# Fitting a minibinder to a YafO family toxin

How can a small helical protein grip a surface that mixes acidic side chains, exposed loop backbone and aromatic rings? Each calls for different chemistry, and charged groups that give up their water need partners in return. That is the problem posed by this site on a type II toxin-antitoxin system YafO family toxin from Stutzerimonas.

Target sequence: MPAVVISRSLRAALTDEPAKDLAAEFRDYKSGALSFGGTFGRDKRFSWPSEAVSHELWHVHLEDEAAIPTWDRLTANFHLRNYTQDNYTSDTMLVYGRLWAAYKAPFLLHSILSPNGHAMMEDGTGMRALAYEYCAEVDAYRREMPGGGWILVE

Starting binder, 88 residues: DERRRKLKEYLQRLVDELEEAFEEDGDDDDDDDDFREFFQMLRRSVDNGNPRVLERWYKRLKRILEWKFGIPEAYFDDFERDFFDPPR

Folding the sequences together gives this model.
């Protein structure tokens, strides 16, 4: 089961305990211990810009207040064709990736796009900057090792 | 701890109640793989969830039982009193 690392910027935004909680929930979601439709919904690899694609960034939608009625209806209507993880959408998204190209590599949780996540994803300049920041955090983690003050959840 | 265990046990009963409610609705087929898969996944999340995950599912299941199946809010009062204001 891969470890989950919290980026320095995400840690600063969430503070330590919420960041640890999110990392633990994400680890359990990726391992199959927790299903979608709770904290995490639609989960997709970025298809552009080329910087996000080349670094294999992903975004997973997070339940926020505005999404609750929709996520409730999807769950209550699990027998219908529209019951799919892809329809659990919100405007709050967690950007993440793996620290290196291996199936066992730890995840790095990089940032949250909120409150207008879809609009932020359409901003090519902002997304390129985000991809560069992600790469810088990956490089920093690799140089400093897990003991360098990083939040890591195994 | 004890608080986490109580919420987990109550959630397991709510999942059973929800499953029964769907069966009584007549729209669901017990032989449907989607029905079985959904409740397996839901039970897995309840079994494995930390307190934040369990509270999230409690709130969602309560809302669904209330608005879709008409379960009165009072149905939950005994549990919520015991869970949020336990006896000394």
């Amino acid at each position: 089961m891969p470890a989950v690392v919290i980026s320095r910027s995400l840690r600063a935004a969430l503070t330590d305990e919420p960041a640890k909680d999110l990392a633990a929930e994400f680890r359990d979601y990726k391992s199959g211990a927790l299903s979608f439709g709770g904290t995490f919904g639609r989960d997709k690899r970025f298809s552009w810009p080329s910087e996000a694609v080349s670094h294999e960034l992903w975004h997973v939608h997070l339940e926020d207040e505005a999404a609750i009625p929709t996520w409730d209806r999807l769950t209550a209507n699990f027998h219908l064709r529209n019951y799919t993880q892809d329809n659990y959408t919100s405007d709050t998204m967690l950007v993440y990736g793996r620290l290196w190209a291996a199936y066992k590599a730890p995840f790095l949780l990089h940032s949250i796009l909120s409150p207008n996540g879809h609009a932020m994803m359409e901003d090519g300049t902002g997304m390129r900057a985000l991809a560069y920041e992600y790469c810088a955090e990956v490089d920093a983690y690799r140089r400093e090792m897990p003991g360098g003050g990083w939040i890591l959840v195994e | 701890d004890e608080r986490r265990r109580k919420l987990k046990e109550y959630l397991q009963r709510l999942v059973d109640e929800l499953e029964e409610a769907f069966e009584e609705d007549g729209d669901d087929d017990d032989d449907d793989d989607d029905f079985r898969e959904f409740f397996q996944m839901l039970r897995r999340s309840v079994d494995n969830g930390n307190p934040r995950v369990l509270e999230r599912w409690y709130k969602r299941l309560k809302r669904i039982l209330e608005w879709k199946f008409g379960i009165p809010e009072a149905y939950f009062d005994d549990f919520e009193r015991d869970f949020f204001d336990p006896p000394r």

Nothing here has been assayed: all structures and effects on binding are model predictions. Each step makes swaps in the binder and is compared with the baseline, the best design so far. Swaps carry forward only where stated.

## The acidic patch and the aromatic rings

Step 1. What do Asp34→Asn, Arg56→Thr and Ile64→Arg do to predicted affinity?

Prediction: They lower it sharply, and the model cannot place the binder reliably. In the baseline, Arg56 on helix 3 forms a salt bridge with target Glu63 and a hydrogen bond with target Thr39. Threonine is short and uncharged, while Arg64 puts a charge where isoleucine meets target Thr75 and Ala76. Either could hurt.

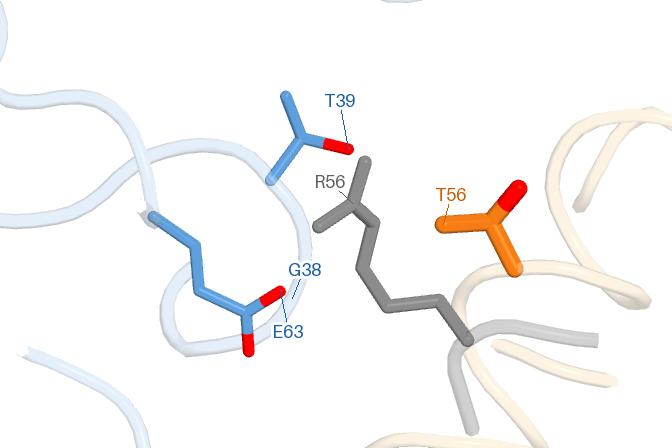
Arg56→Thr overlaid on the baseline pose near target Gly38, Thr39 and Glu63, with the old side chain gray, the new one orange and target residues blue. These views use one predicted model apiece and draw its polar contacts as dashes; some don't hold up in repeat predictions, and the text doesn't count them.

Step 2. Is the variant with Phe38→Val, Arg44→Lys and Arg56→Tyr predicted to improve on the baseline?

Prediction: No, it is far worse, with no dependable docking. Tyrosine cannot replace the salt bridge, and valine removes the helix 2 ring that rests against target Thr75, Phe78 and Tyr83.

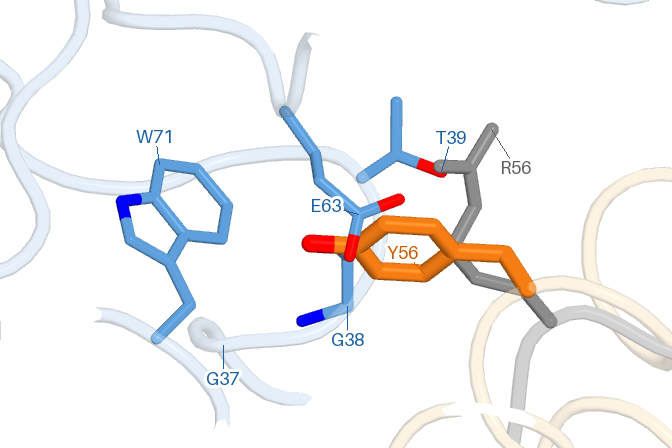
Arg56→Tyr overlaid on the baseline pose near target Thr39, Glu63 and Trp71.

Step 3. With Phe22→Tyr and Phe35→Arg, is modelled binding tightened or loosened?

Prediction: Tightened, and both swaps enter the baseline. Both positions keep their contact with target Phe78, and Tyr22 on helix 1 adds a hydrogen bond to the backbone of target Ala76. The new hydroxyl is a plausible cause, though Arg35 may contribute.

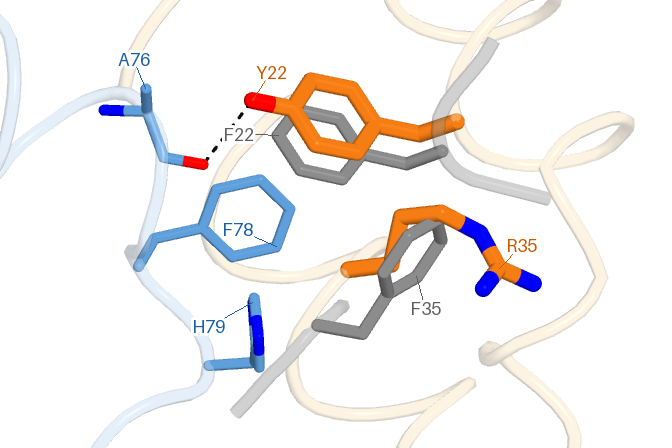
Phe22→Tyr and Phe35→Arg beside target Ala76, Phe78 and His79.

Step 4. Do Asp34→Glu, Arg60→Met and Arg63→Gln enhance predicted affinity?

Prediction: No, it is greatly diminished, and the binder's placement becomes uncertain. On baseline helix 3, Arg60 pairs with target Glu63 and Asp72 and hydrogen-bonds to the backbone of target Gly37; Arg63 also pairs with Asp72. Neutral replacements probably leave this acidic patch short of partners.

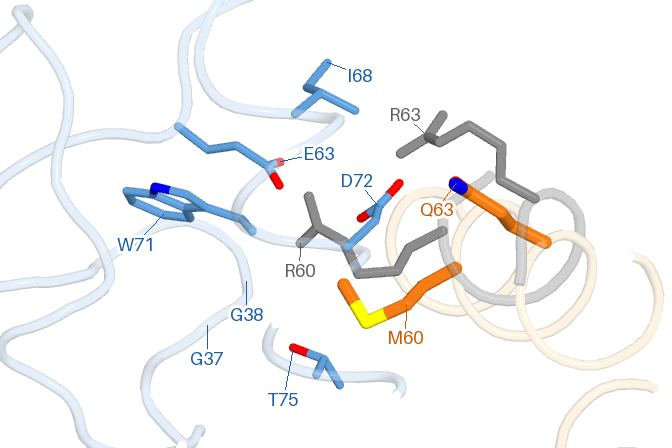
Arg60→Met and Arg63→Gln near target Gly37, Glu63 and Asp72.

Step 5. How do Asp34→Ala and Arg56→Phe affect predicted affinity?

Prediction: They lower it steeply, leaving no trustworthy complex. Binder Asp34 only grazes target Phe78, so suspicion falls on Phe56, which offers neither a charge nor a hydrogen-bond donor.

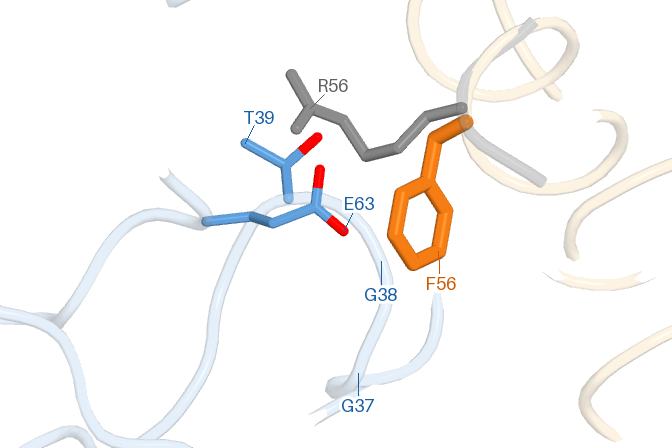
Arg56→Phe overlaid on the baseline pose near target Gly38, Thr39 and Glu63.

Step 6. Are Arg44→Lys and Arg60→Met predicted to be an improvement?

Prediction: No, a large setback. Met60 still touches target Gly37 and Thr75, but the salt bridges and backbone hydrogen bond are gone, suggesting that bulk alone is insufficient. Lys44 also loses arginine's hydrogen bond to the backbone of target Gly32, so the cause may be shared.

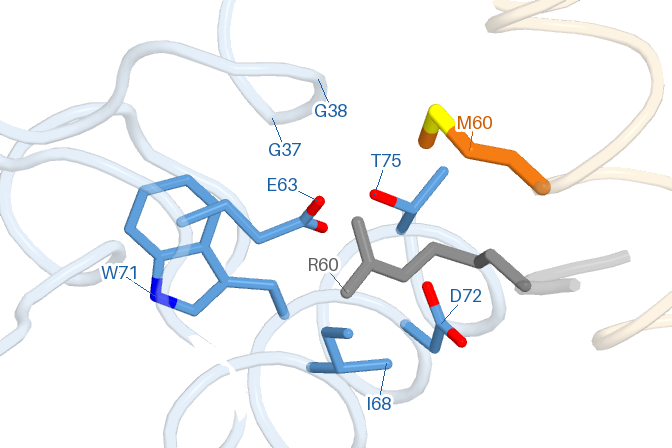
Arg60→Met near target Gly37, Glu63, Asp72 and Thr75.

## The target's glycine-rich loop and the rim

Step 7. Do Asp34→Ala, Ser45→Glu and Val53→Leu tighten or loosen modelled binding?

Prediction: They tighten it, and all three join the baseline. The longer Leu53 on helix 3 keeps target Glu25 and Leu34 and also reaches Gly38. Glu45 on helix 2 gives up a hydrogen bond to the side chain of target Ser35, keeps one to its backbone and gains contact with target Leu34. A snugger fit may explain the gain. Binder Ala34 stays peripheral, and its presence here further implicates Phe56 in step 5.

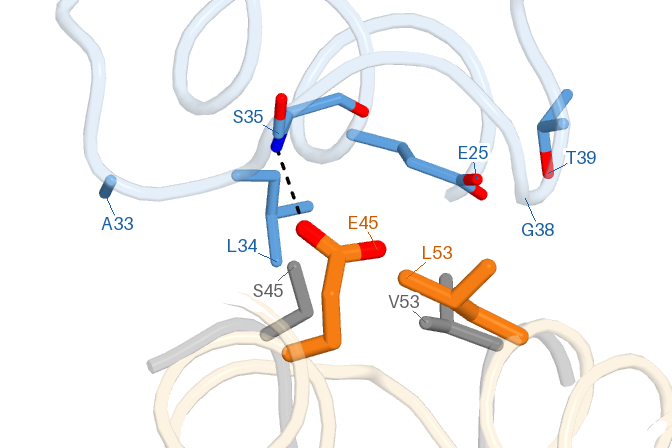
Val53→Leu and Ser45→Glu near target Glu25, Leu34, Ser35 and Gly38.

Step 8. Does the Trp67→Asn, Asp85→Glu variant show enhanced predicted affinity?

Prediction: No, comparable. Asn67 loses tryptophan's contact with target Ala76, which seems dispensable here. Binder position 85 makes no lasting contact either way.

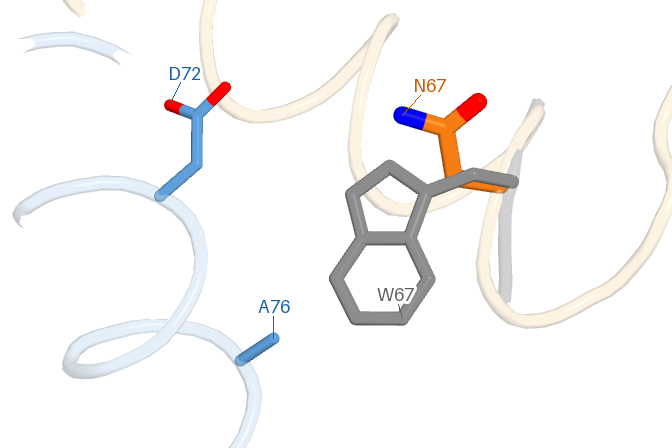
Trp67→Asn near target Asp72 and Ala76.

Step 9. What do Glu19→Asp, Asp28→Ser and Phe83→Val do to predicted affinity?

Prediction: They leave it about unchanged. None of these binder positions, in helix 1, a loop and helix 4, engages the target steadily before or after.

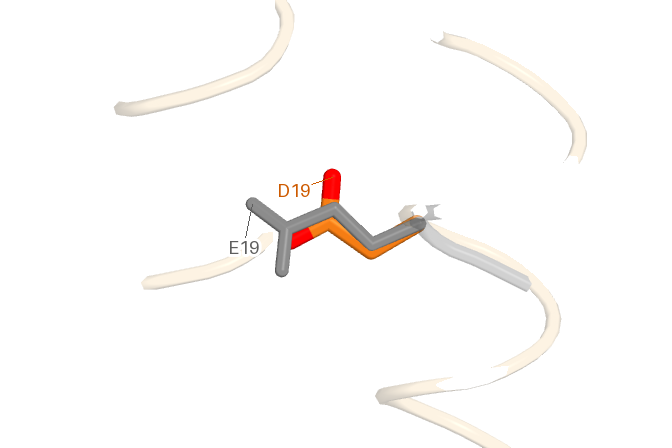
Glu19→Asp, with no target residue close enough to draw.

Step 10. Are Asp27→Glu, Asp31→Glu and Asp32→Lys predicted to improve on the baseline?

Prediction: No, the result is roughly equal. Around the start of helix 2, only Asp31 touches the target, at His79, and glutamate drops that contact at little apparent cost.

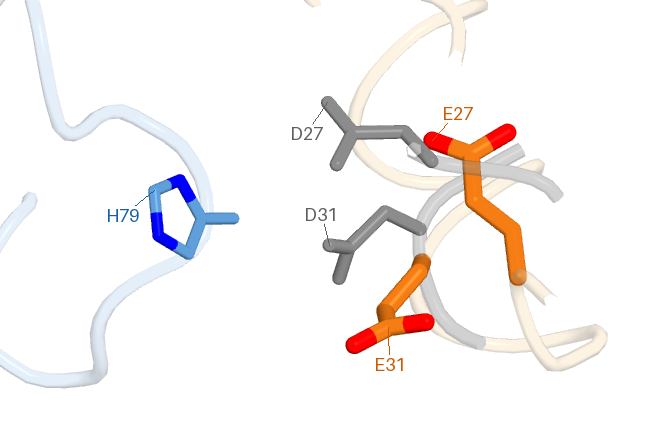
Asp31→Glu and Asp27→Glu, with target His79.

Step 11. With Asp31→Glu and Asn50→Arg, is modelled binding tighter or looser?

Prediction: Seemingly neither. Glu31 keeps target His79 this time. In the binder's loop, Arg50 trades a hydrogen bond to target Glu25 for a salt bridge with target Asp21, while Arg56 loses its hydrogen bond to target Thr39. Gains and losses may cancel.

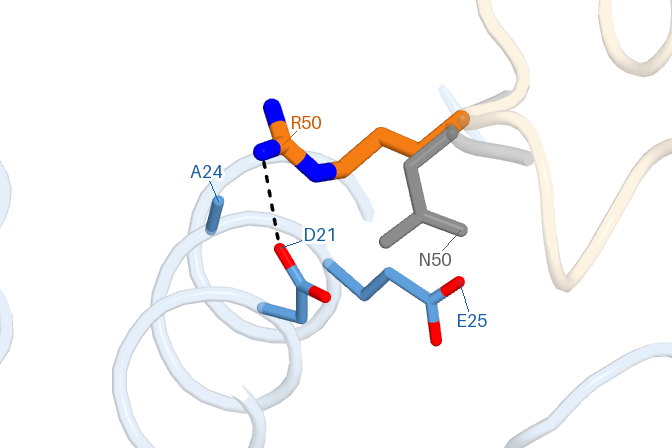
Asn50→Arg near target Asp21, Ala24 and Glu25.

Step 12. Do Gly49→Ala and Asn50→Pro enhance predicted affinity?

Prediction: No, it is similar. Ala49, like glycine, merely brushes target Leu34. Pro50 leans against target Glu25 without the hydrogen bond, so that bond appears optional.

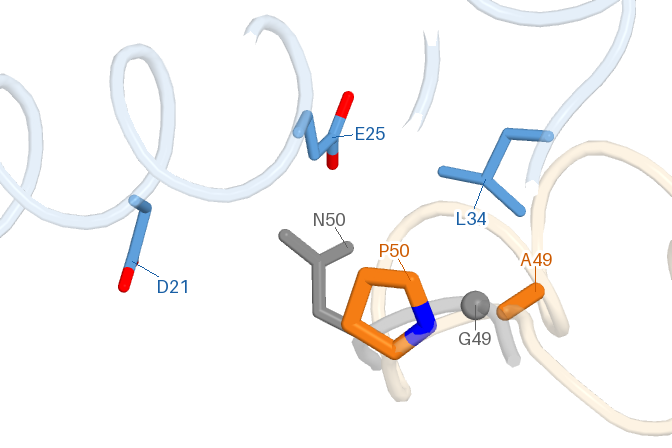
Asn50→Pro and Gly49→Ala near target Asp21, Glu25 and Leu34.

## The faces of the binder's helices

Step 13. How do Phe39→Leu, Arg44→Met and Glu45→Arg change predicted affinity?

Prediction: They lower it greatly, and no reliable binding mode emerges. Leu39 removes a ring that meets target Phe78, and Arg45 reverses the charge beside target Leu34 and Ser35. Either seems a likelier cause than losing Arg44, which by now only skims the target.

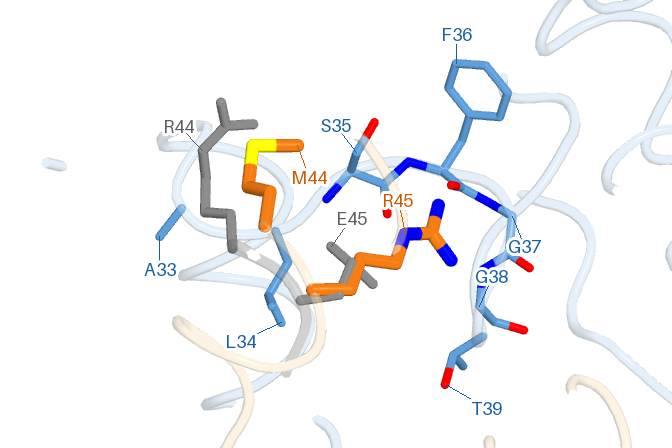
Glu45→Arg and Arg44→Met overlaid on the baseline pose near target Ala33, Leu34 and Ser35.

Step 14. Is the Tyr22→Ala, Leu53→Ala, Arg56→Lys variant a predicted improvement?

Prediction: No, it falls far behind. Ala22 loses the hydrogen bond to target Ala76 and hardly reaches Phe78; Ala53 lets go of target Leu34 and Gly38. Lys56 keeps the salt bridge to target Glu63, though not the bond to Thr39, so the truncations may matter more.

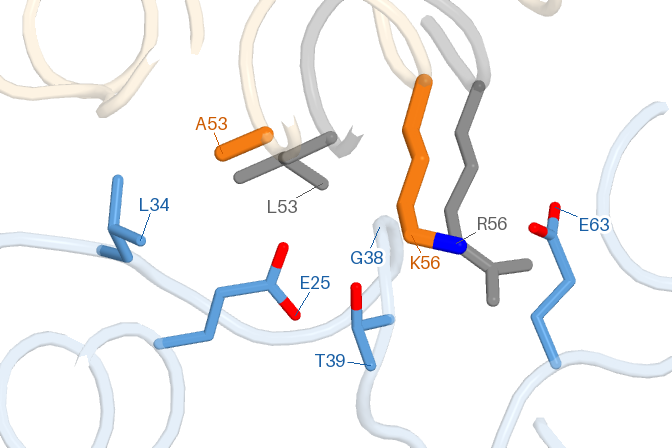
Arg56→Lys and Leu53→Ala near target Leu34, Gly38, Thr39 and Glu63.

Step 15. Do Tyr22→Leu, Ile64→Val and Lys68→Arg tighten or loosen modelled binding?

Prediction: They loosen it considerably. Leu22 still meets target Phe78 but has no hydroxyl for the Ala76 backbone, and the shorter Val64 loses target Thr75. Binder position 68 stays marginal, while Phe39 slips off target Phe78. Several losses probably add up.

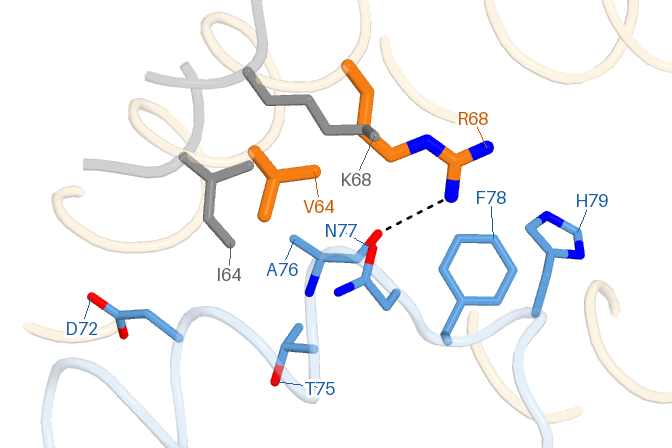
Ile64→Val and Lys68→Arg near target Thr75, Ala76 and Phe78.

Step 16. Does the Asp31→Glu, Glu45→Phe variant show enhanced predicted affinity?

Prediction: No, it is much diminished, and the docking is unreliable. Glu31 is tolerated in steps 10 and 11, which points to Phe45. A rigid ring may crowd the target loop at Leu34 and Ser35, where serine and glutamate both hydrogen-bond.

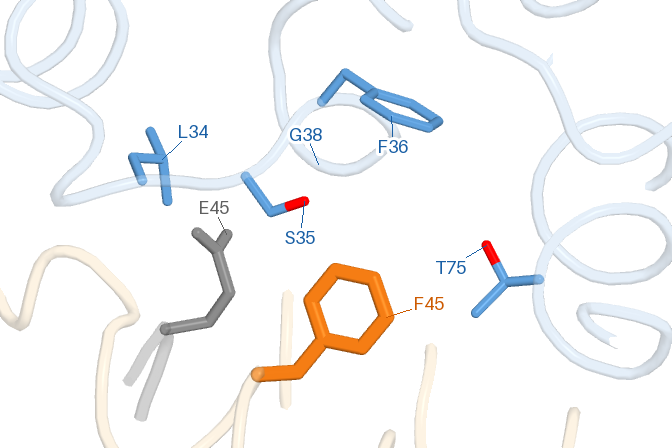
Glu45→Phe near target Leu34, Ser35 and Phe36.

Step 17. What do Phe39→Val, Asn50→Arg and Trp67→Met do to predicted affinity?

Prediction: They lower it. Val39 no longer reaches target Phe78, and Tyr22 loses its hydrogen bond. Arg50 now just touches target Ala24, and Met67 leaves target Ala76. Since Arg50 and the loss of Trp67 are tolerated in earlier steps, Val39 is the leading suspect.

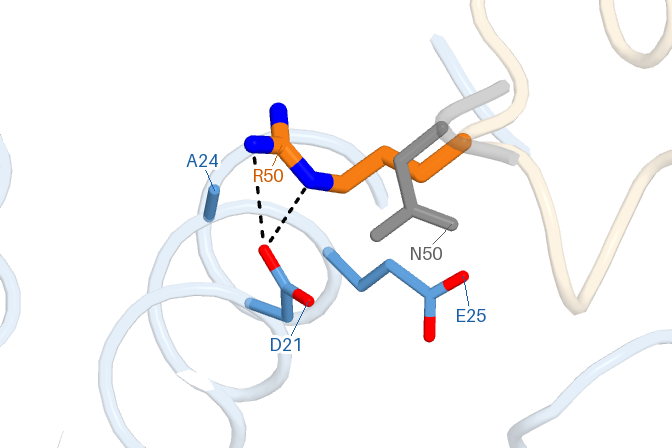
Asn50→Arg near target Asp21, Ala24 and Glu25.

## What this target asks of a binder

The best design comes from step 7 and carries Phe22→Tyr, Asp34→Ala, Phe35→Arg, Ser45→Glu and Val53→Leu. It is predicted to bind far better than the start, with a confidently modelled interface.

Final sequence: DERRRKLKEYLQRLVDELEEAYEEDGDDDDDDDARREFFQMLRREVDNGNPRLLERWYKRLKRILEWKFGIPEAYFDDFERDFFDPPR

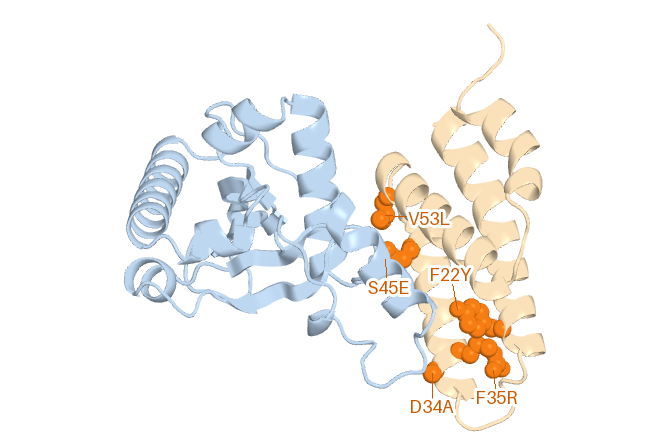
The final complex, with the target pale blue, the binder pale orange and side chains that differ from the start as orange spheres.

Swaps always come in groups, so preferences at single positions are inferences. The predictions favor arginines at binder positions 56, 60 and 63, facing target Glu63 and Asp72. Around target Phe78 they favor Phe38, Phe39 and Tyr22, whose hydroxyl can reach the target backbone, with arginine accepted at 35. They also favor full-sized aliphatic side chains at 53 and 64, and glutamate at 45 against target Leu34 and Ser35.

Binder positions 31, 49, 50 and 67 appear forgiving. The modelled outcomes argue against neutralizing Arg56 or Arg60, shrinking the side chains at 22, 38, 39, 53 or 64, and placing phenylalanine or arginine at 45.